# Designing a minibinder against an Smr domain

A phenylalanine on a strand, surrounded by arginines and lysines, marks this site on an Smr domain-containing protein from Alphaproteobacteria. All structures and effects here come from computation, not from experiment.

Target sequence: MVLHPQQIGLLPCSPPSLLEPDLSHGEAPGLDRRTQTKMRRGQVDIEARIDLHGMTQAQAHRELGGFLFDQQAMGRRSVLVITGKGAGGEGVLREAVPRWLNEGDNRRMVRAFSHAAPKDGGEGALYVLLKRLK

Starting binder: RDDDETEDEIFEFFEEFLEEFEIDEEEFDEILDFYAEVFDELRDAGEDIIHLEFWFNDDDYWIEFEYDFNTDELRAWVYRN

The two are predicted to dock like this:
């Protein structure tokens, strides 16, 4: 039996608890949505990017917020946020930016994010999906 | 390869998961499109794990979602504000 997420949603916010839902049946109908998604697949459609590497945390935090606001106002969906950390071992922004995306005004603008593929910066970058303005 | 079958299982998980929360159709479409694009990029790059975070229902819920390409295990953590 697969646990309902509502029952699991009482877990602490951080650190995340591991849950192993068992999705045993792949009989997904051929939905129009799924078909459209498969037809559009290939690459993340990066519509804008910001490079925060080399900035102080205070500078990067301000630049990120302004960037997200401007891109959302333009109606852009997927952006790339480069934190730096493709080389050299500096992890401060890499660790901080995901937290900032979860906080304050940024959280209200961000729908989702994921680490980027190596061609787009790998662990030194994030794909970020912005909420649409309604 | 079983990529299509794996994606179908993950897609079904998303559908069951998001139906439980009665997610807005536009939010669901946005998240699904984003996930599918990220899945393809990371799979094609040979990555071991997809880690995706998203919010829905006026930010009442935050989800961390992980899929491990090596073990075919799907994990999700749900946080409530």
């Amino acid at each position: 039996m697969v646990l309902h997420p509502q029952q699991i949603g009482l877990l602490p916010c951080s650190p995340p608890s591991l849950l192993e839902p068992d999705l045993s049946h792949g009989e997904a109908p051929g939905l129009d949505r799924r078909t459209q998604t498969k037809m559009r697949r290939g690459q993340v459609d990066i519509e804008a990017r910001i490079d925060l590497h080399g900035m102080t945390q205070a500078q990067a935090h301000r630049e990120l917020g302004g960037f997200l606001f401007d891109q959302q106002a333009m109606g852009r969906r997927s952006v790339l946020v480069i934190t730096g950390k493709g080389a050299g071992g500096e992890g401060v922004l890499r660790e901080a930016v995901p937290r900032w995306l979860n906080e304050g005004d940024n959280r209200r603008m961000v729908r989702a994010f994921s680490h980027a593929a190596p061609k787009d910066g790998g662990e030194g970058a994030l794909y970020v999906l912005l909420k649409r303005l309604k | 390869r079983d990529d299509d079958e794996t994606e179908d299982e993950i897609f079904e998980f998303f559908e069951e998961f998001l139906e439980e929360f009665e997610i807005d159709e536009e939010e669901f479409d946005e998240i699904l499109d984003f996930y599918a694009e990220v899945f393809d990029e990371l799979r094609d790059a040979g990555e071991d794990i997809i880690h995706l975070e998203f919010w829905f229902n006026d930010d009442d819920y935050w989800i961390e979602f992980e899929y491990d390409f090596n073990t075919d295990e799907l994990r999700a953590w749900v946080y409530r504000n």

The acidic, 81-residue binder lays its second helix across the site and pairs its first strand with the strand carrying the target's F113. Each trial alters the best design so far and is compared with it.

## Trial 1: E to S at position 37

What does a smaller, uncharged residue do in the second helix?

Prediction: The variant is a far better predicted binder and is carried forward. Serine touches the target's V44, as glutamate did. The binder shifts, gaining contacts with the target's R33, T37 and R40 while losing an R34 contact and a hydrogen bond to N102. A small side chain may sit more comfortably beside the nonpolar valine.

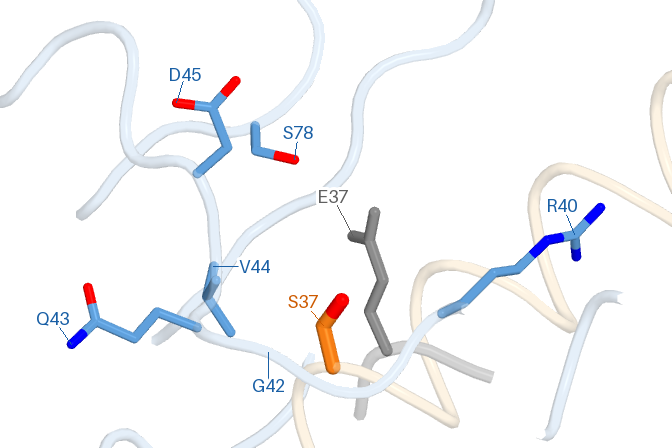
E to S at position 37 near target R40, Q43 and V44, with the old side chain gray, the new one orange and target residues blue. In every panel, a dashed line is a polar contact in that particular model; a bond that most other predictions lack is treated as absent in the text.

## Trial 2: E to D at position 20, L to I at position 74

Do conservative substitutions in the first helix and third strand matter?

Prediction: They are predicted to destabilize the complex. Neither acid at position 20 holds a target contact. Isoleucine loses leucine's contact with the target's C13, and binder E15 leaves target R33. Lost packing may be responsible.

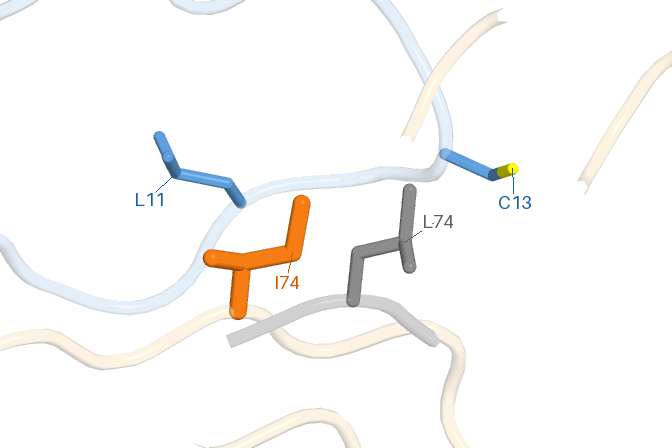
L to I at position 74, near target L11 and C13.

## Trial 3: E to V at position 41, E to Y at position 66

What follows when the second helix and second strand each give up an acid?

Prediction: The result is a poorer predicted binder. Valine still touches the target's Q43 and V44 but cannot make glutamate's salt bridge to K119 or hydrogen bond to the V44 backbone. These probably outweigh any relief from repulsion by target D120. Position 66 has no lasting contact either way.

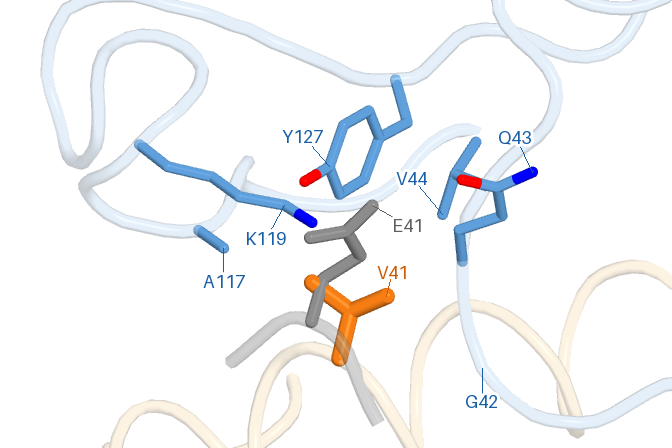
E to V at position 41, near target Q43, V44 and K119.

## Trial 4: F to D at position 54, E to I at position 73

Can the first strand gain a charge while the third loses one?

Prediction: The pair is predicted to destabilize the complex severely, leaving no reliable bound arrangement. Binder F54 rested on target A112, whereas E73 only grazed target L10. Burying an acid in place of the ring is a plausible, untested cause.

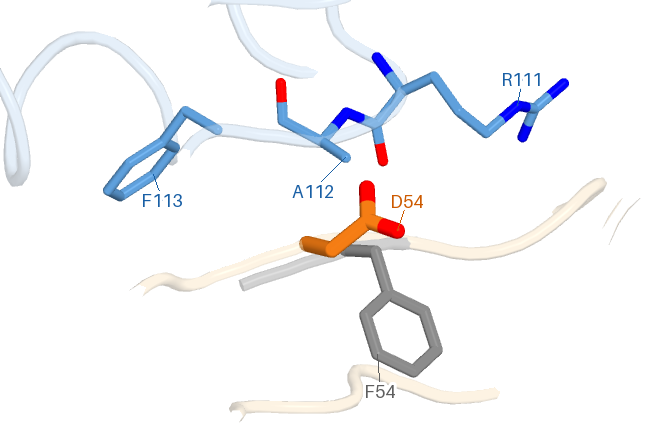
F to D at position 54, overlaid on the earlier pose, near target R111, A112 and F113.

## Trial 5: E to Q at position 16, F to L at position 17

How does the first helix respond to losing a charge and a ring?

Prediction: This is a better predicted binder, and both substitutions are kept. Neither original residue held a target contact, and only L17 now brushes the target, at I8. The pose shifts, restoring binder F11 against target R34 while other contacts lapse. The contacts do not clearly explain the gain.

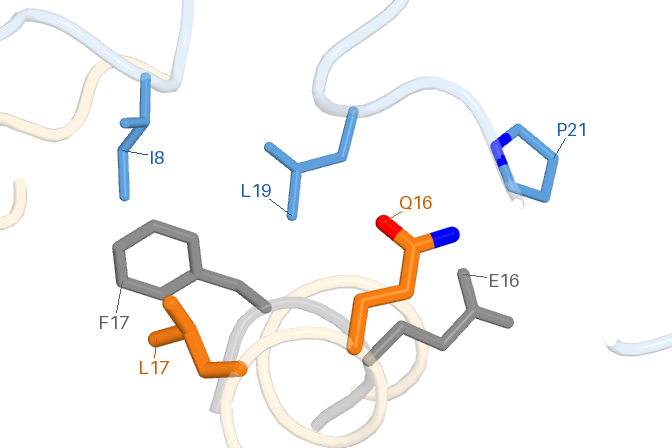
E to Q at position 16 and F to L at position 17, with the old binder overlaid on the new pose, near target I8, L19 and P21.

## Trial 6: H to T at position 51, W to D at position 77

What happens with smaller residues on the first and third strands?

Prediction: Predicted binding weakens. Threonine keeps the backbone hydrogen bond to target S114, but aspartate loses tryptophan's contact with target Q7. The binder moves and gains salt bridges, while its F34 and W55 lose contact with target S114 and A112, respectively. Reduced aromatic packing may be the cost.

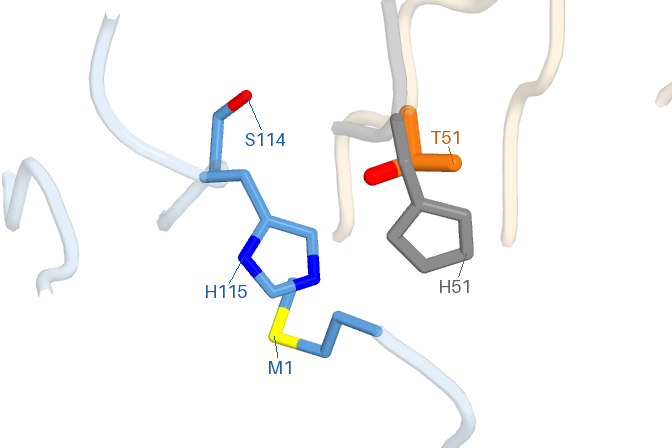
H to T at position 51, near target S114 and H115.

## Trial 7: D to M at position 8

Does a nonpolar residue suit this spot in the first helix?

Prediction: Methionine makes a poorer predicted binder. Aspartate formed a salt bridge with the target's K38, and methionine finds no lasting partner. Binder D40 also packs less against target R41. This lone substitution suggests that the charge pairing matters.

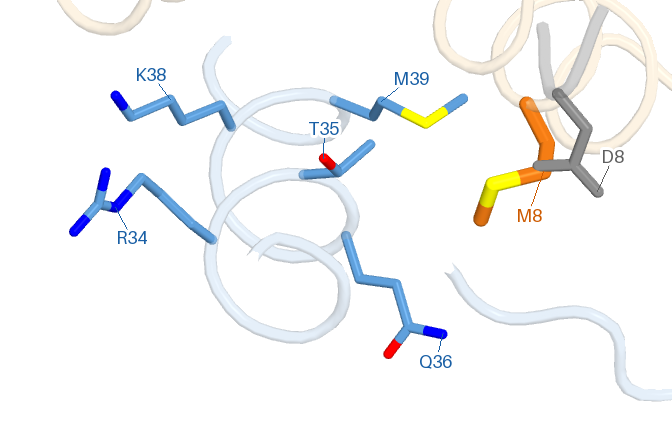
D to M at position 8, near target R34 and K38.

## Trial 8: E to L at position 27, F to L at position 56

How do leucines fare in the second helix and first strand?

Prediction: They are predicted to destabilize the complex greatly. L27 still lies against the target's R111 but cannot form glutamate's salt bridge, and L56 loses the ring's light touch on that arginine. Either loss could contribute.

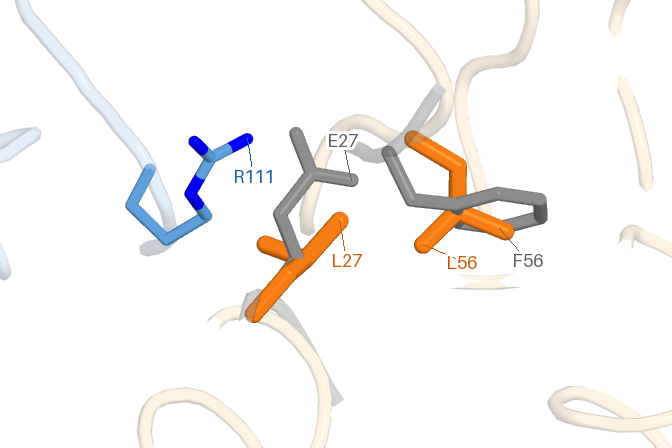
E to L at position 27 and F to L at position 56, near target R111.

## Trial 9: F to M at position 28, H to Y at position 51

What if the second helix loses a ring and the first strand gets a larger one?

Prediction: The variant is a poorer predicted binder. Methionine loses phenylalanine's contact with target R33, perhaps because a flat ring suits arginine better. Y51 keeps the backbone hydrogen bond to target S114. Histidine is also replaced in trial 6, so its loss may matter too.

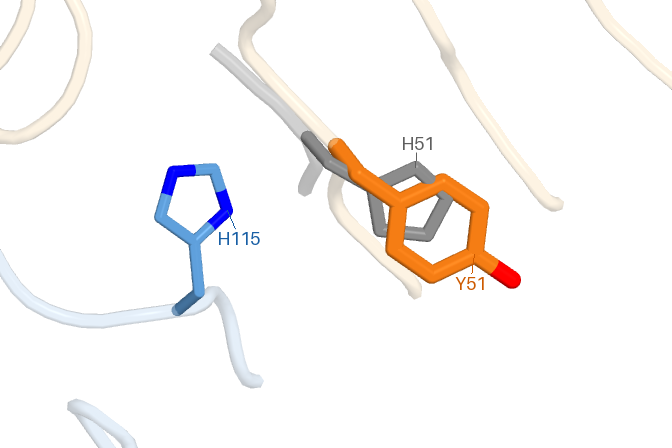
H to Y at position 51, near target H115.

## Trial 10: E to D at position 12, E to D at position 30

Does shortening an acid in each helix change anything?

Prediction: The pair is predicted to stabilize the complex, and both are carried forward. D12 forms a salt bridge with target R34, which glutamate only grazed. Position 30 trades its bridge to target R111 for bridges to R77 and R132. Binder D8 and D33 also gain bridges, to target R34 and R40 respectively. Shorter acids seem to fit these arginines better, though neither is tested alone.

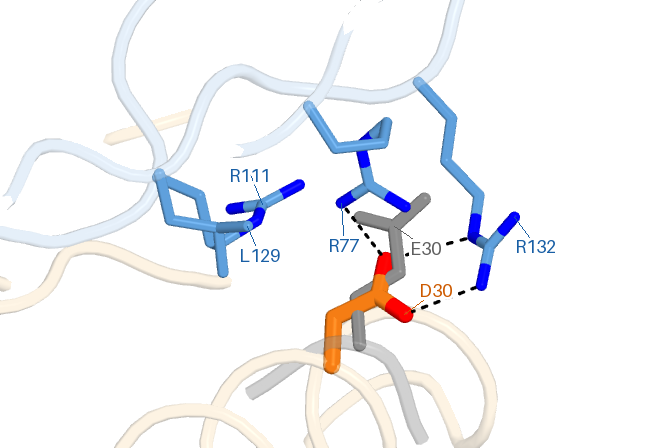
E to D at position 30, near target R77, R111 and R132.

## Trial 11: E to T at position 47, L to M at position 52

What comes of altering the first strand and the loop before it?

Prediction: A poorer predicted binder results. Threonine loses glutamate's contact with target P118, while methionine meets target S114 as leucine did. Binder S37 leaves target V44, and binder V38 gains target Y127. These exchanges single out no cause.

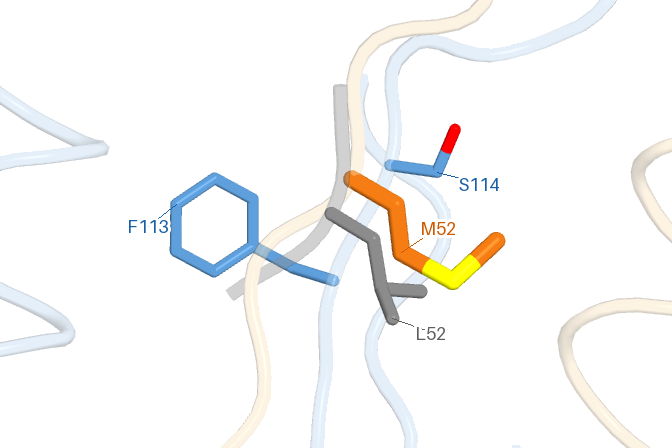
L to M at position 52, near target F113 and S114.

## Trial 12: F to K at position 34, F to D at position 56

Can charges replace rings in the second helix and first strand?

Prediction: The variant is a far poorer predicted binder, with no dependable docked structure. Binder F34 nestled among the target's A112, F113, S114, Y127 and L129, a largely nonpolar patch that probably disfavors lysine. F56 only skimmed target R111, but an acid there could disturb the binder's fold.

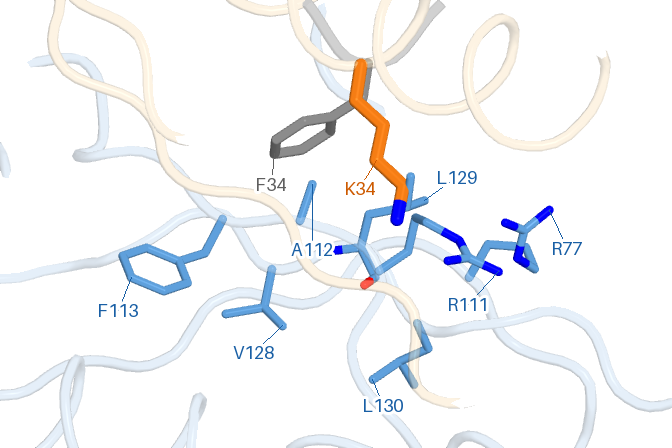
F to K at position 34, overlaid on the earlier pose, near target A112, F113 and L129.

## Trial 13: F to V at position 11, E to I at position 53

How do branched residues do in the first helix and first strand?

Prediction: Predicted binding is essentially unchanged, and neither is kept. Valine retains target T37 but loses R34 and K38. Isoleucine preserves both the packing and the backbone hydrogen bond with target F113. The shifted binder gains contacts with target R40, which may compensate.

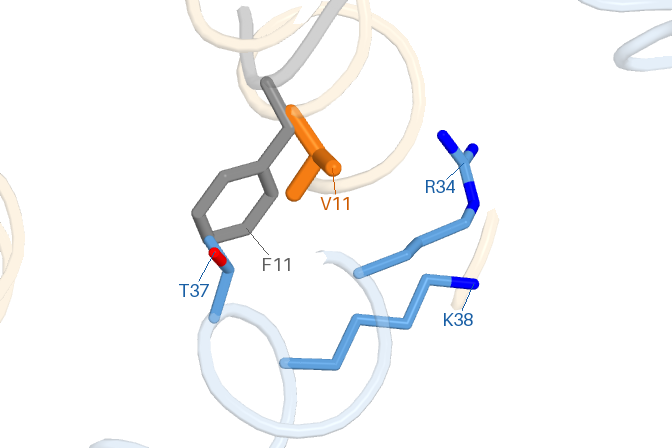
F to V at position 11, near target R34, T37 and K38.

## Trial 14: E to D at position 26, L to A at position 52

What does trimming side chains in the second helix and first strand do?

Prediction: It is predicted to destabilize the complex sharply. Aspartate loses glutamate's packing and salt bridge with target R132. Alanine only grazes target F113 and S114, where leucine sat against S114. The pose changes, and binder F34 leaves that serine. Both replacements may be too short.

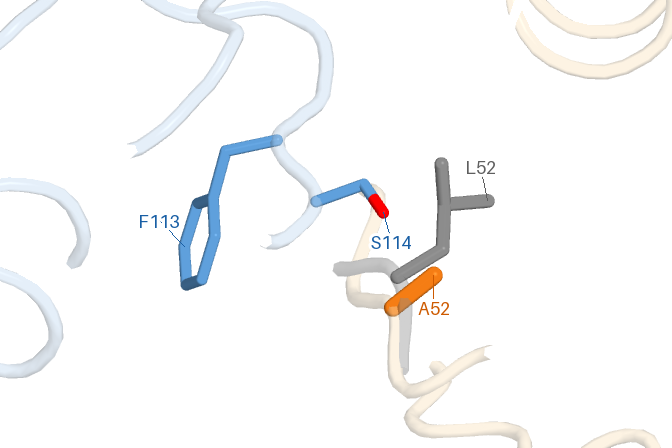
L to A at position 52, near target F113 and S114.

## Trial 15: E to D at position 47

Does a shorter acid matter in the loop before the first strand?

Prediction: The variant is about as good a predicted binder and is not adopted. Aspartate loses the contact with target P118, which therefore appears dispensable and is unlikely to explain trial 11 alone.

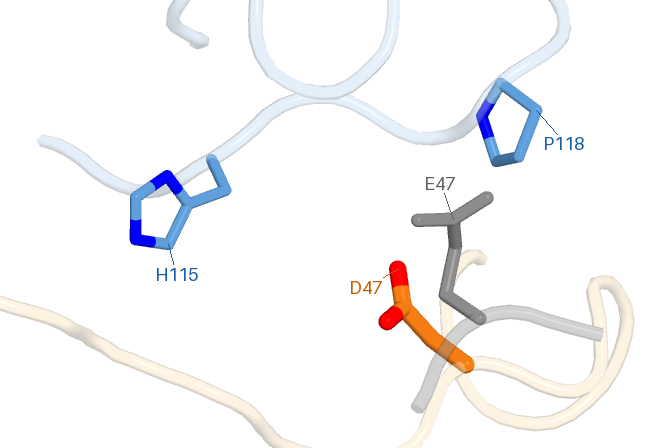
E to D at position 47, near target H115 and P118.

## Trial 16: L to A at position 17, E to R at position 47

What about a smaller residue in the first helix and a reversed charge in that loop?

Prediction: This is a much poorer predicted binder. Arginine keeps the contact with target P118 and adds a salt bridge to target E123. Neither residue at position 17 holds a target contact here. The contacts do not explain the drop; alanine might loosen the binder's core, or positive charge might suit this basic target poorly.

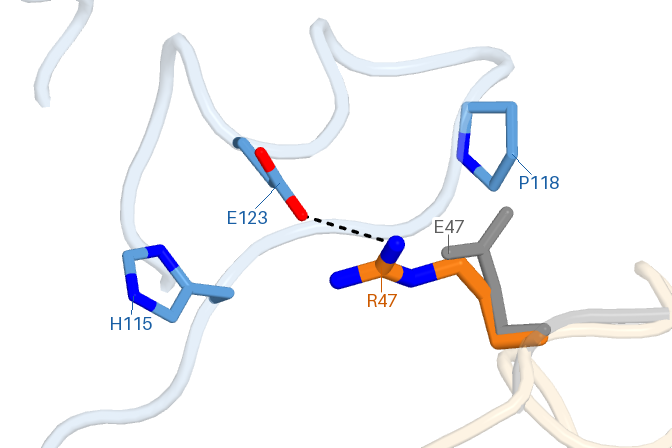
E to R at position 47, near target H115, P118 and E123.

## The resulting design

The best design overall comes from trial 10. It carries E to S at position 37, E to Q at position 16, F to L at position 17, and E to D at positions 12 and 30. It is a far better predicted binder than the start, with a confidently modelled interface.

Final binder: RDDDETEDEIFDFFEQLLEEFEIDEEEFDDILDFYASVFDELRDAGEDIIHLEFWFNDDDYWIEFEYDFNTDELRAWVYRN

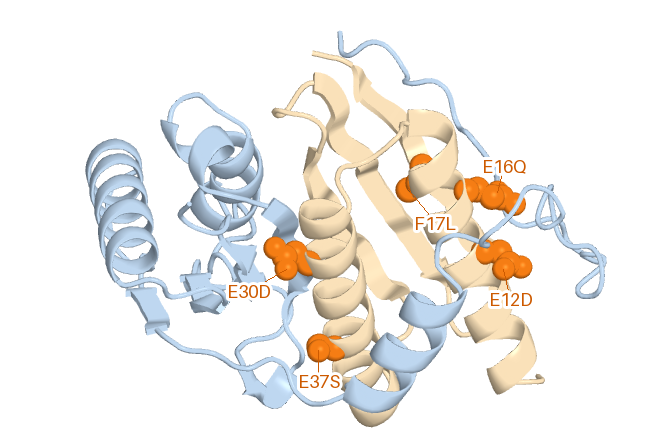
The final complex, with the target pale blue, the binder pale orange and side chains that differ from the start as orange spheres.

## What this target wants

The predictions favor a nonpolar center on the target's strand from R111 to H115, with binder F34, L52, F54 and W55 against it, although W55 is never varied. Backbone hydrogen bonds align the binder's first strand and survive the substitutions at positions 51 and 53.

Around that center, they favor acids facing basic target residues: aspartates at binder positions 8 and 12 for K38 and R34, glutamates at 26 and 27 for R132 and R111, aspartate at 30 for R77 and R132, and glutamate at 41 for K119. Beside target V44, serine at binder position 37 is strongly preferred to glutamate.

Since most substitutions come in pairs, individual blame is uncertain, but the predictions argue against charging the central aromatic positions, shrinking L52, or removing acids that form salt bridges.